# Fitting a minibinder to a tetratricopeptide repeat-containing protein

How do you hold on to a surface that is both greasy and charged? Our target, a tetratricopeptide repeat-containing protein, sets lysines and arginines among leucines and methionines along its helices. A binder has to cover the nonpolar parts without stranding the charges. All structures and outcomes here are model predictions, not experimental results.

The target: MTVQLIAQKAKALARMGRRDEMLDTLERGRVVLDGMPYPDNIENHFMVDPSKYDFYAMDCYRQIGENRLARELSDEVIRASTDFHGNERWPMRIAEAQVTLGIVAAREGNLDEAVGYGRRALSGDRKSLPSLAMHSRDLSQVLTERYADEPETEAYLEQLQSIQSQ

The starting minibinder: PTEEEFEKYFKIFAEAFMEIMGISEKQFDKLMEKNKGLKKRFEIFVKFAIKEGLVGDNPEAVMEVFIEDTVPYFYDEYMKIANS

Folding the sequences together gives this model.
Amino acid sequence: MTVQLIAQKAKALARMGRRDEMLDTLERGRVVLDGMPYPDNIENHFMVDPSKYDFYAMDCYRQIGENRLARELSDEVIRASTDFHGNERWPMRIAEAQVTLGIVAAREGNLDEAVGYGRRALSGDRKSLPSLAMHSRDLSQVLTERYADEPETEAYLEQLQSIQSQ
Amino acid sequence: PTEEEFEKYFKIFAEAFMEIMGISEKQFDKLMEKNKGLKKRFEIFVKFAIKEGLVGDNPEAVMEVFIEDTVPYFYDEYMKIANS
Repeated sequence: MTVQLIAQKAKALARMGRRDEMLDTLERGRVVLDGMPYPDNIENHFMVDPSKYDFYAMDCYRQIGENRLARELSDEVIRASTDFHGNERWPMRIAEAQVTLGIVAAREGNLDEAVGYGRRALSGDRKSLPSLAMHSRDLSQVLTERYADEPETEAYLEQLQSIQSQ
Repeated sequence: PTEEEFEKYFKIFAEAFMEIMGISEKQFDKLMEKNKGLKKRFEIFVKFAIKEGLVGDNPEAVMEVFIEDTVPYFYDEYMKIANS
């Protein structure tokens, strides 16, 4: 089973609330990844380096409510996806990490920070992509549950609706 | 998985894919016909989910993983279709 399939299993387990199986699966994938030499199959288009694996783990920890680990991995994903000039090497990974940081901020009582991250994630060229839409809906759910009727929440929801109507 | 088992869960996951992507069955069929690589990966993922015990009450949650991990690789092809 490839490292990518192992990571996908972990993400599915996280979404299904199967925490212990998810943690075991993430550890298995880390062990396999650490044992891999220099890329050995150029005909295989699926390569998972450590930073891509951190991106998968970030989603898992967000899903199970491990806010500290989700934040740490999100910061690392953004750093690894940005080149030394500040250009976005992996803009969708950055956007999803920003939404994760927004969700964590919202969970921890920081509405302005949550909306700031959510808006930053929506500033890119691929803001209408279904994966970003799914993550942005997760943030909007936390915002409406915890910060209903706040002006910042309403502004974010209007921005998201405007983008998804385009 | 048996052919019957595969066909059962293929339909379940296809419906989840359509719900998440906001597309009709006709659009789904066209997408898979035009993107044989995506179709093959979808079929592999369905077999994987059955084998690994990921089939259950929430096929949408499982299909979100496939969409997040696979659809961005076909983004440019998707935009070509949308812009034609």

At the start, binder helices 3 and 4 do most of the touching. Mutations are always in the binder, and each variant is compared with the parent sequence, the best design up to that point.

## 1. Positions 65 and 75

We compute V to G at position 65 with Y to Q at 75, and the result is strongly negative for binding. V65 nestled against target Q8, K11, A12 and R15, and Y75 against target L129. Now the binder cannot be placed reliably. Glycine removes a side chain and tends to loosen helices, but either mutation could be responsible.

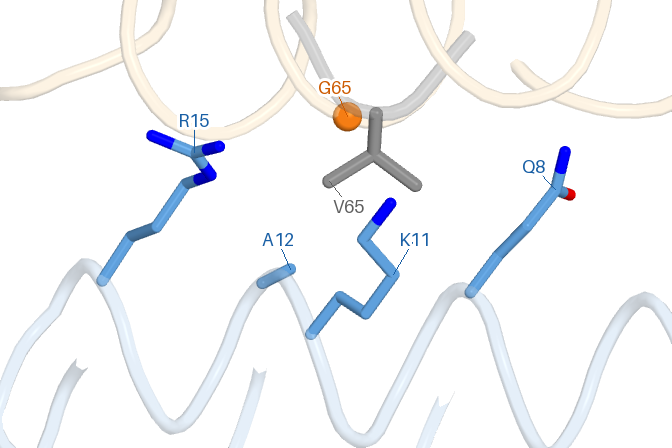
V to G at 65 near target Q8, K11, A12 and R15, with the old side chain gray, the new one orange and target residues blue. Each close-up shows one of several predicted models, with close polar atoms joined by dashes; the description keeps to bonds found in a majority of the models.

## 2. Positions 45, 52 and 64

The binder with F to Y at position 45, E to M at 52 and E to A at 64 is predicted to fall far below the parent sequence. Position 45 lets go of target Q8. M52 and A64 still touch target K9 and R15, respectively, but neither can keep its salt bridge. These losses may add up.

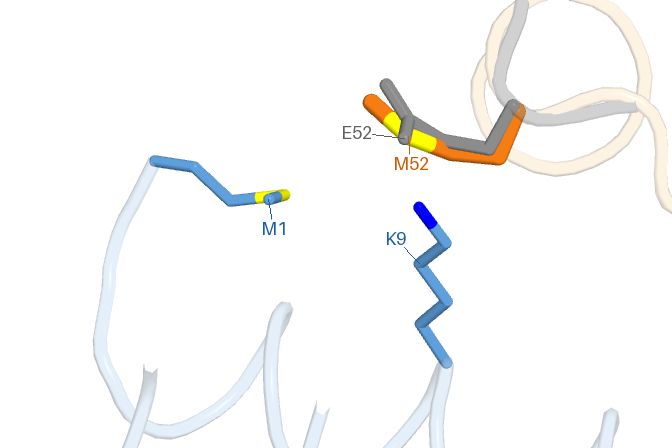
E to M at 52, with target M1 and K9.

## 3. Positions 52 and 64

Put simply, E to K at position 52 with E to T at 64 should make this binder stick much less tightly. No dependable binding arrangement emerges. The same salt bridges are removed, and a lysine facing target K9 plausibly turns attraction into repulsion.

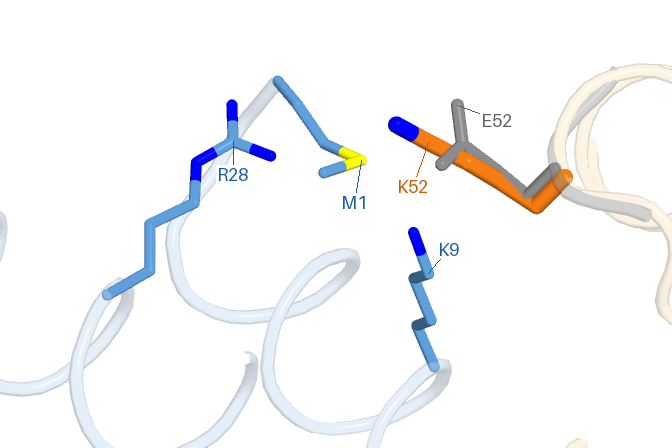
E to K at 52, laid onto the earlier pose, with target M1, K9 and R28.

## 4. Positions 54, 73 and 76

With L to S at position 54, Y to E at 73 and D to E at 76, computed binding drops sharply. The binder's placement becomes uncertain. Of the original residues, only L54 held steady contacts, lying against target K9 and L13 from a loop. That makes the small, polar serine a suspect, though it is not tested alone.

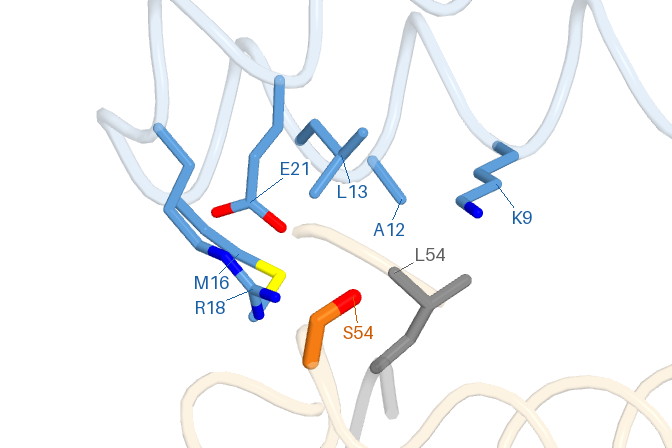
L to S at 54, laid onto the earlier pose, near target K9, L13 and M16.

## 5. Position 65

The binder with V to N at position 65 is predicted to trail the parent sequence badly. Again there is no trustworthy pose, this time from a single mutation. Asparagine is close to valine in size but polar, so the spot between target A12 and the stems of Q8, K11 and R15 probably wants a nonpolar group.

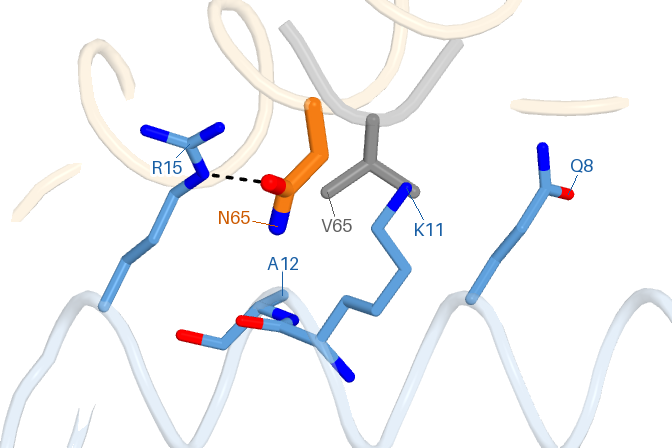
V to N at 65, with target Q8, K11, A12 and R15.

## 6. Position 68

E to D at position 68 makes the modelled binder stick more tightly. The shorter acid keeps the salt bridge to target K11, gives up target R15 and gains a hydrogen bond to target H135. It also trades one acidic target neighbor, D59, for another, E96. The hydrogen bond may explain the gain, and this becomes the parent sequence.

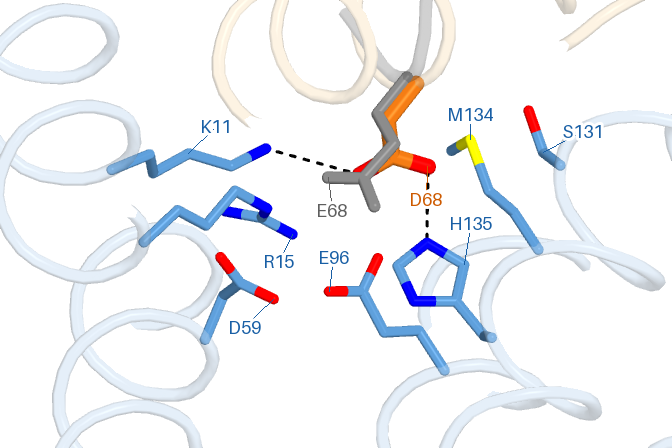
E to D at 68, with target K11, R15, D59, E96 and H135.

## 7. Positions 49 and 68

A to M at position 49 with D back to E at 68 computes as positive for binding. Alanine had no lasting contact, whereas methionine reaches target Q8 and K9. E68 recovers target R15, and binder E52 adds a salt bridge to target R28.

We carry this forward. Only M49 now separates it from the start, so methionine earns the credit for the net gain, probably by covering more surface.

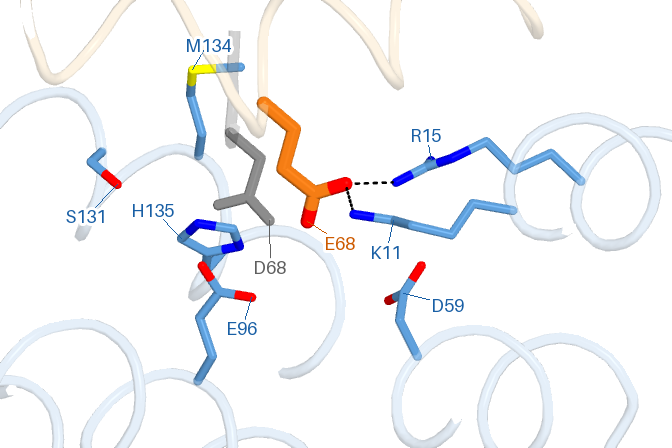
D to E at 68, with target K11, R15, D59, E96 and H135.

## 8. Positions 52, 58 and 69

The binder with E to K at position 52, N to D at 58 and D to V at 69 is expected to do far worse than the parent sequence. It finds no convincing pose. E52 paired with target K9 and R28, N58 touched target M16, and D69 bonded to target Q8 and K11. Removing acids from such a positive surface is a likely cause, but we cannot divide the blame.

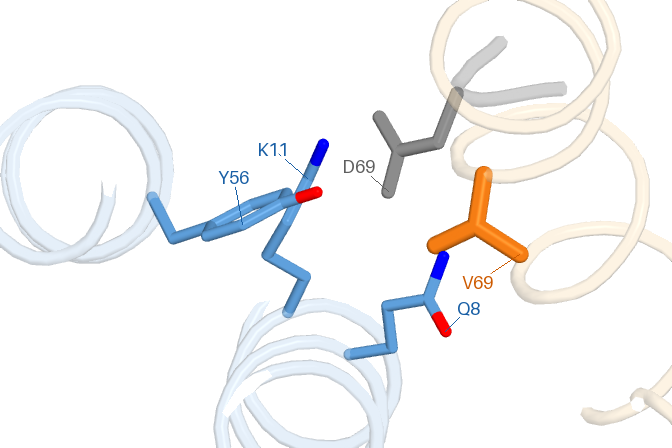
D to V at 69, laid onto the earlier pose, with target Q8, K11 and Y56.

## 9. Position 45

In short, F to L at position 45 loosens the predicted grip. Phenylalanine rested on target Q8; leucine only grazes target L5 and Q8, and binder M49 loses Q8 too. The larger ring seems to fill this space and support its neighbor.

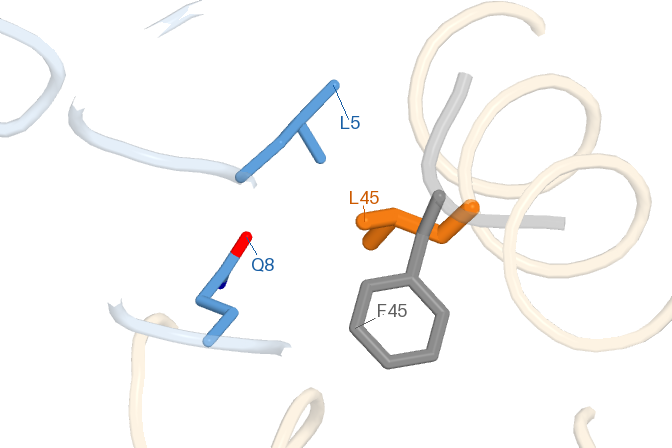
F to L at 45, with target L5 and Q8.

## 10. Positions 20, 72 and 73

We compute I to Q at position 20, P to D at 72 and Y to D at 73, and binding improves. Proline simply touched target S131. D72 hydrogen-bonds to its side chain and backbone and reaches target L129, while binder V71 settles against target P130 and S131.

Positions 20 and 73 stay clear of the target, so D72 is the natural explanation, though unproven. All three mutations enter the parent sequence.

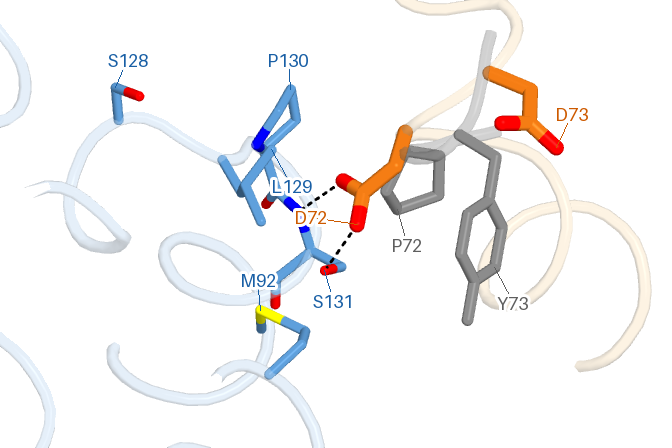
P to D at 72 and Y to D at 73, near target L129, P130 and S131.

## 11. Positions 54 and 68

The binder with L to V at position 54 and E to D at 68 roughly matches the parent sequence in predicted binding. V54 keeps target K9 and exchanges target L13 for M16. D68 keeps target K11 but loses R15, M134 and H135. Its earlier advantage may depend on context, or valine may cancel it. The parent sequence stays.

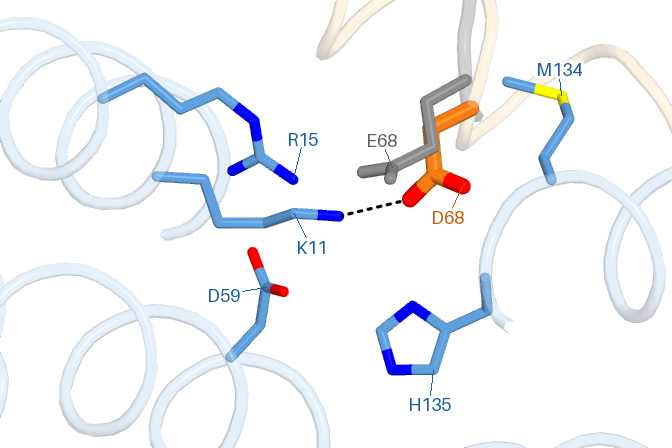
E to D at 68, with target K11, R15, M134 and H135.

## 12. Positions 6, 49 and 55

Together, F to L at position 6, M to L at 49 and V to L at 55 should make the binder stick less tightly. L49 keeps target K9 but misses Q8, and binder E52 loses target R28. Branched leucine may lack methionine's reach, although positions 6 and 55, away from the target, could act through the fold.

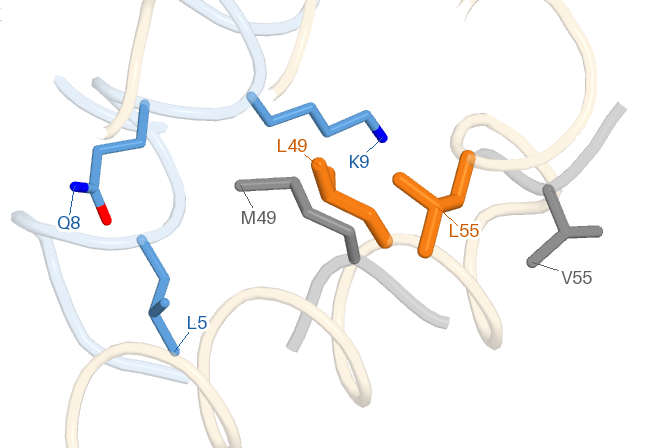
M to L at 49 and V to L at 55, with target L5, Q8 and K9.

## 13. Positions 49 and 72

For M to S at position 49 with D to F at 72, the computed outcome is strongly negative. No reliable complex appears. Serine is probably too short to cover target Q8 and K9, and phenylalanine brings bulk where aspartate hydrogen-bonded to target S131. Both may contribute.

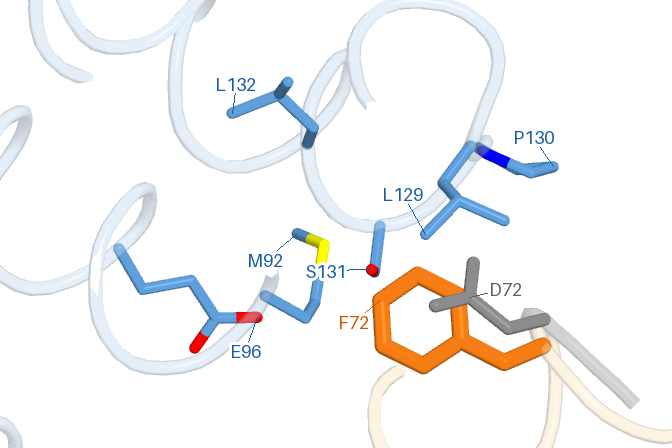
D to F at 72, laid onto the earlier pose, near target L129, P130 and S131.

## 14. Positions 64, 68 and 72

The binder with E to H at position 64, E to M at 68 and D to A at 72 is predicted to keep level with the parent sequence. Salt bridges and hydrogen bonds vanish, yet H64 still touches target R15, M68 target M134 and H135, and A72 target S131. Binder D73 picks up a hydrogen bond to S131, perhaps compensating. These acids appear replaceable, but we keep the parent sequence.

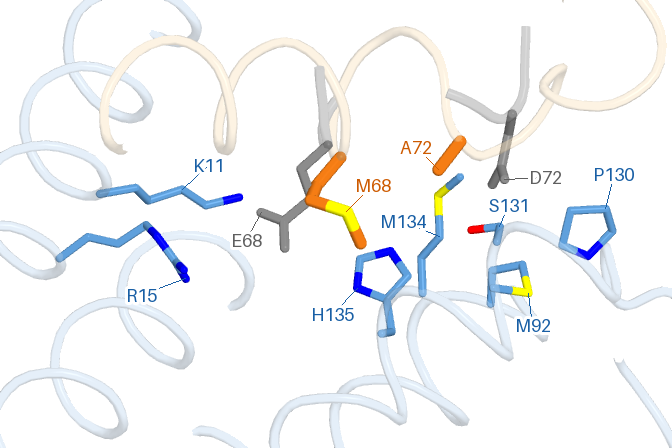
E to M at 68 and D to A at 72, with target K11, R15, S131, M134 and H135.

## 15. Positions 14, 49 and 68

Combining A to S at position 14, M to S at 49 and E to D at 68 weakens the modelled hold. S49 loses target Q8 and K9, the binder shifts, and its E52 parts from target R28. D68 retains its salt bridges and position 14 stays off the interface, so losing methionine is the likeliest reason.

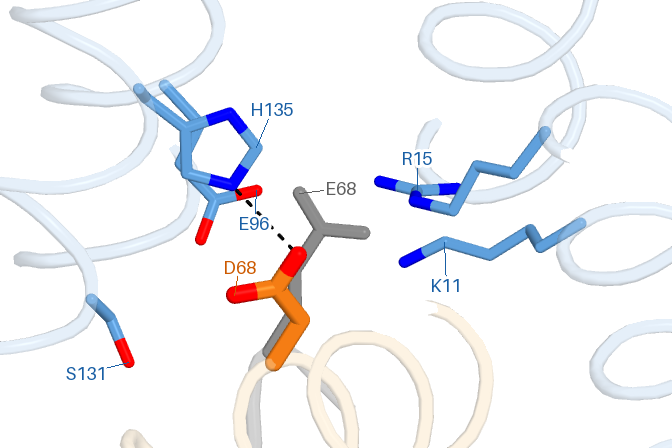
E to D at 68, with the old binder laid onto the new pose, near target K11, R15 and H135.

## 16. Position 48

F to M at position 48 computes as a large loss for binding. Phenylalanine covered target L5 and I6; methionine leaves I6 for target Q8 and K9. The pose moves, binder M49 loses those same residues, and binder E52 loses target R28. The rigid ring probably keeps helix 3 aligned.

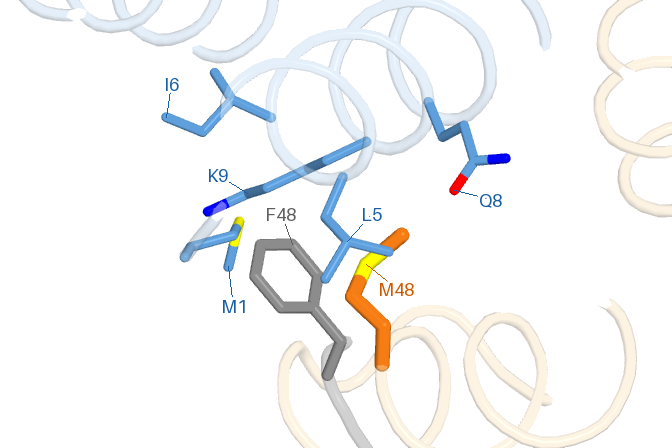
F to M at 48, with target L5, I6, Q8 and K9.

## 17. Positions 48 and 72

The binder with F to Y at position 48 and D to A at 72 is predicted to underperform the parent sequence. Y48 keeps target L5 and I6 and even hydrogen-bonds to target R28. But A72 loses steady contact, and binder M49 slips off target Q8. Since A72 was tolerated in variant 14, we cannot simply blame it.

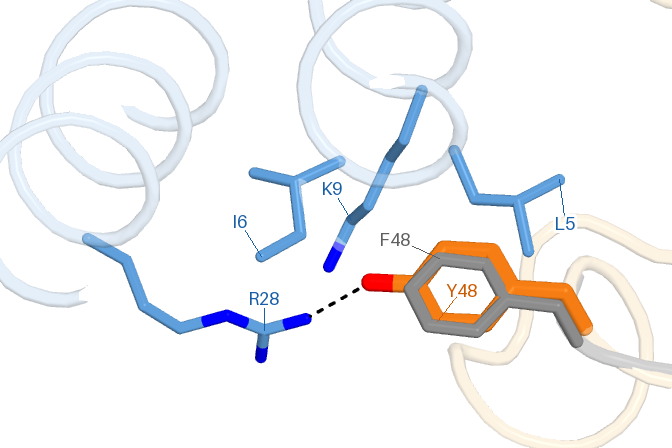
F to Y at 48, with target L5, I6, K9 and R28.

## What this target wants

The best design is variant 10, carrying Q20, M49, D72 and D73. It has a confidently modelled interface and is predicted to bind far better than the start.

Its sequence: PTEEEFEKYFKIFAEAFMEQMGISEKQFDKLMEKNKGLKKRFEIFVKFMIKEGLVGDNPEAVMEVFIEDTVDDFYDEYMKIANS

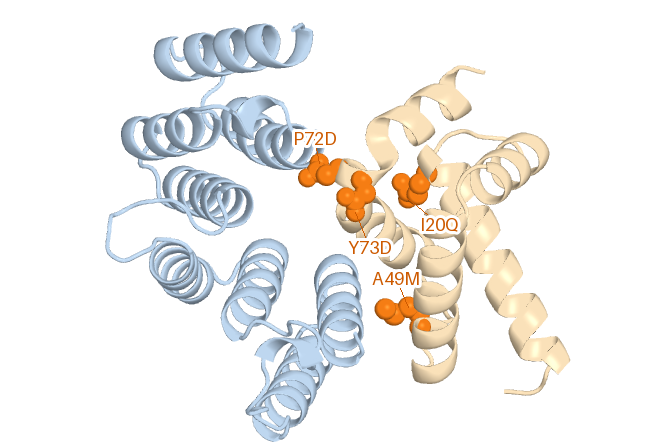
The final complex, target pale blue and binder pale orange, with side chains that differ from the start as orange spheres.

The predictions favor nonpolar cover along the target's first helix: phenylalanine at binder position 48 over target L5 and I6, phenylalanine at 45 and methionine at 49 around target Q8, and valine at 65 against target A12. Leucine, or perhaps valine, suits position 54.

Around that core they favor acids, with binder E52 facing target K9 and R28, and binder D69 facing target K11, though neither is tested alone. Binder positions 64 and 68 look more forgiving. Near target S131, they favor a small residue at 72, with a hydrogen bond from there or from 73.

The clearest things to avoid are asparagine at 65, methionine at 48 and leucine at 45. On evidence from combined mutations, the predictions also disfavor lysine at 52, serine at 49 or 54, and a bulky ring at 72.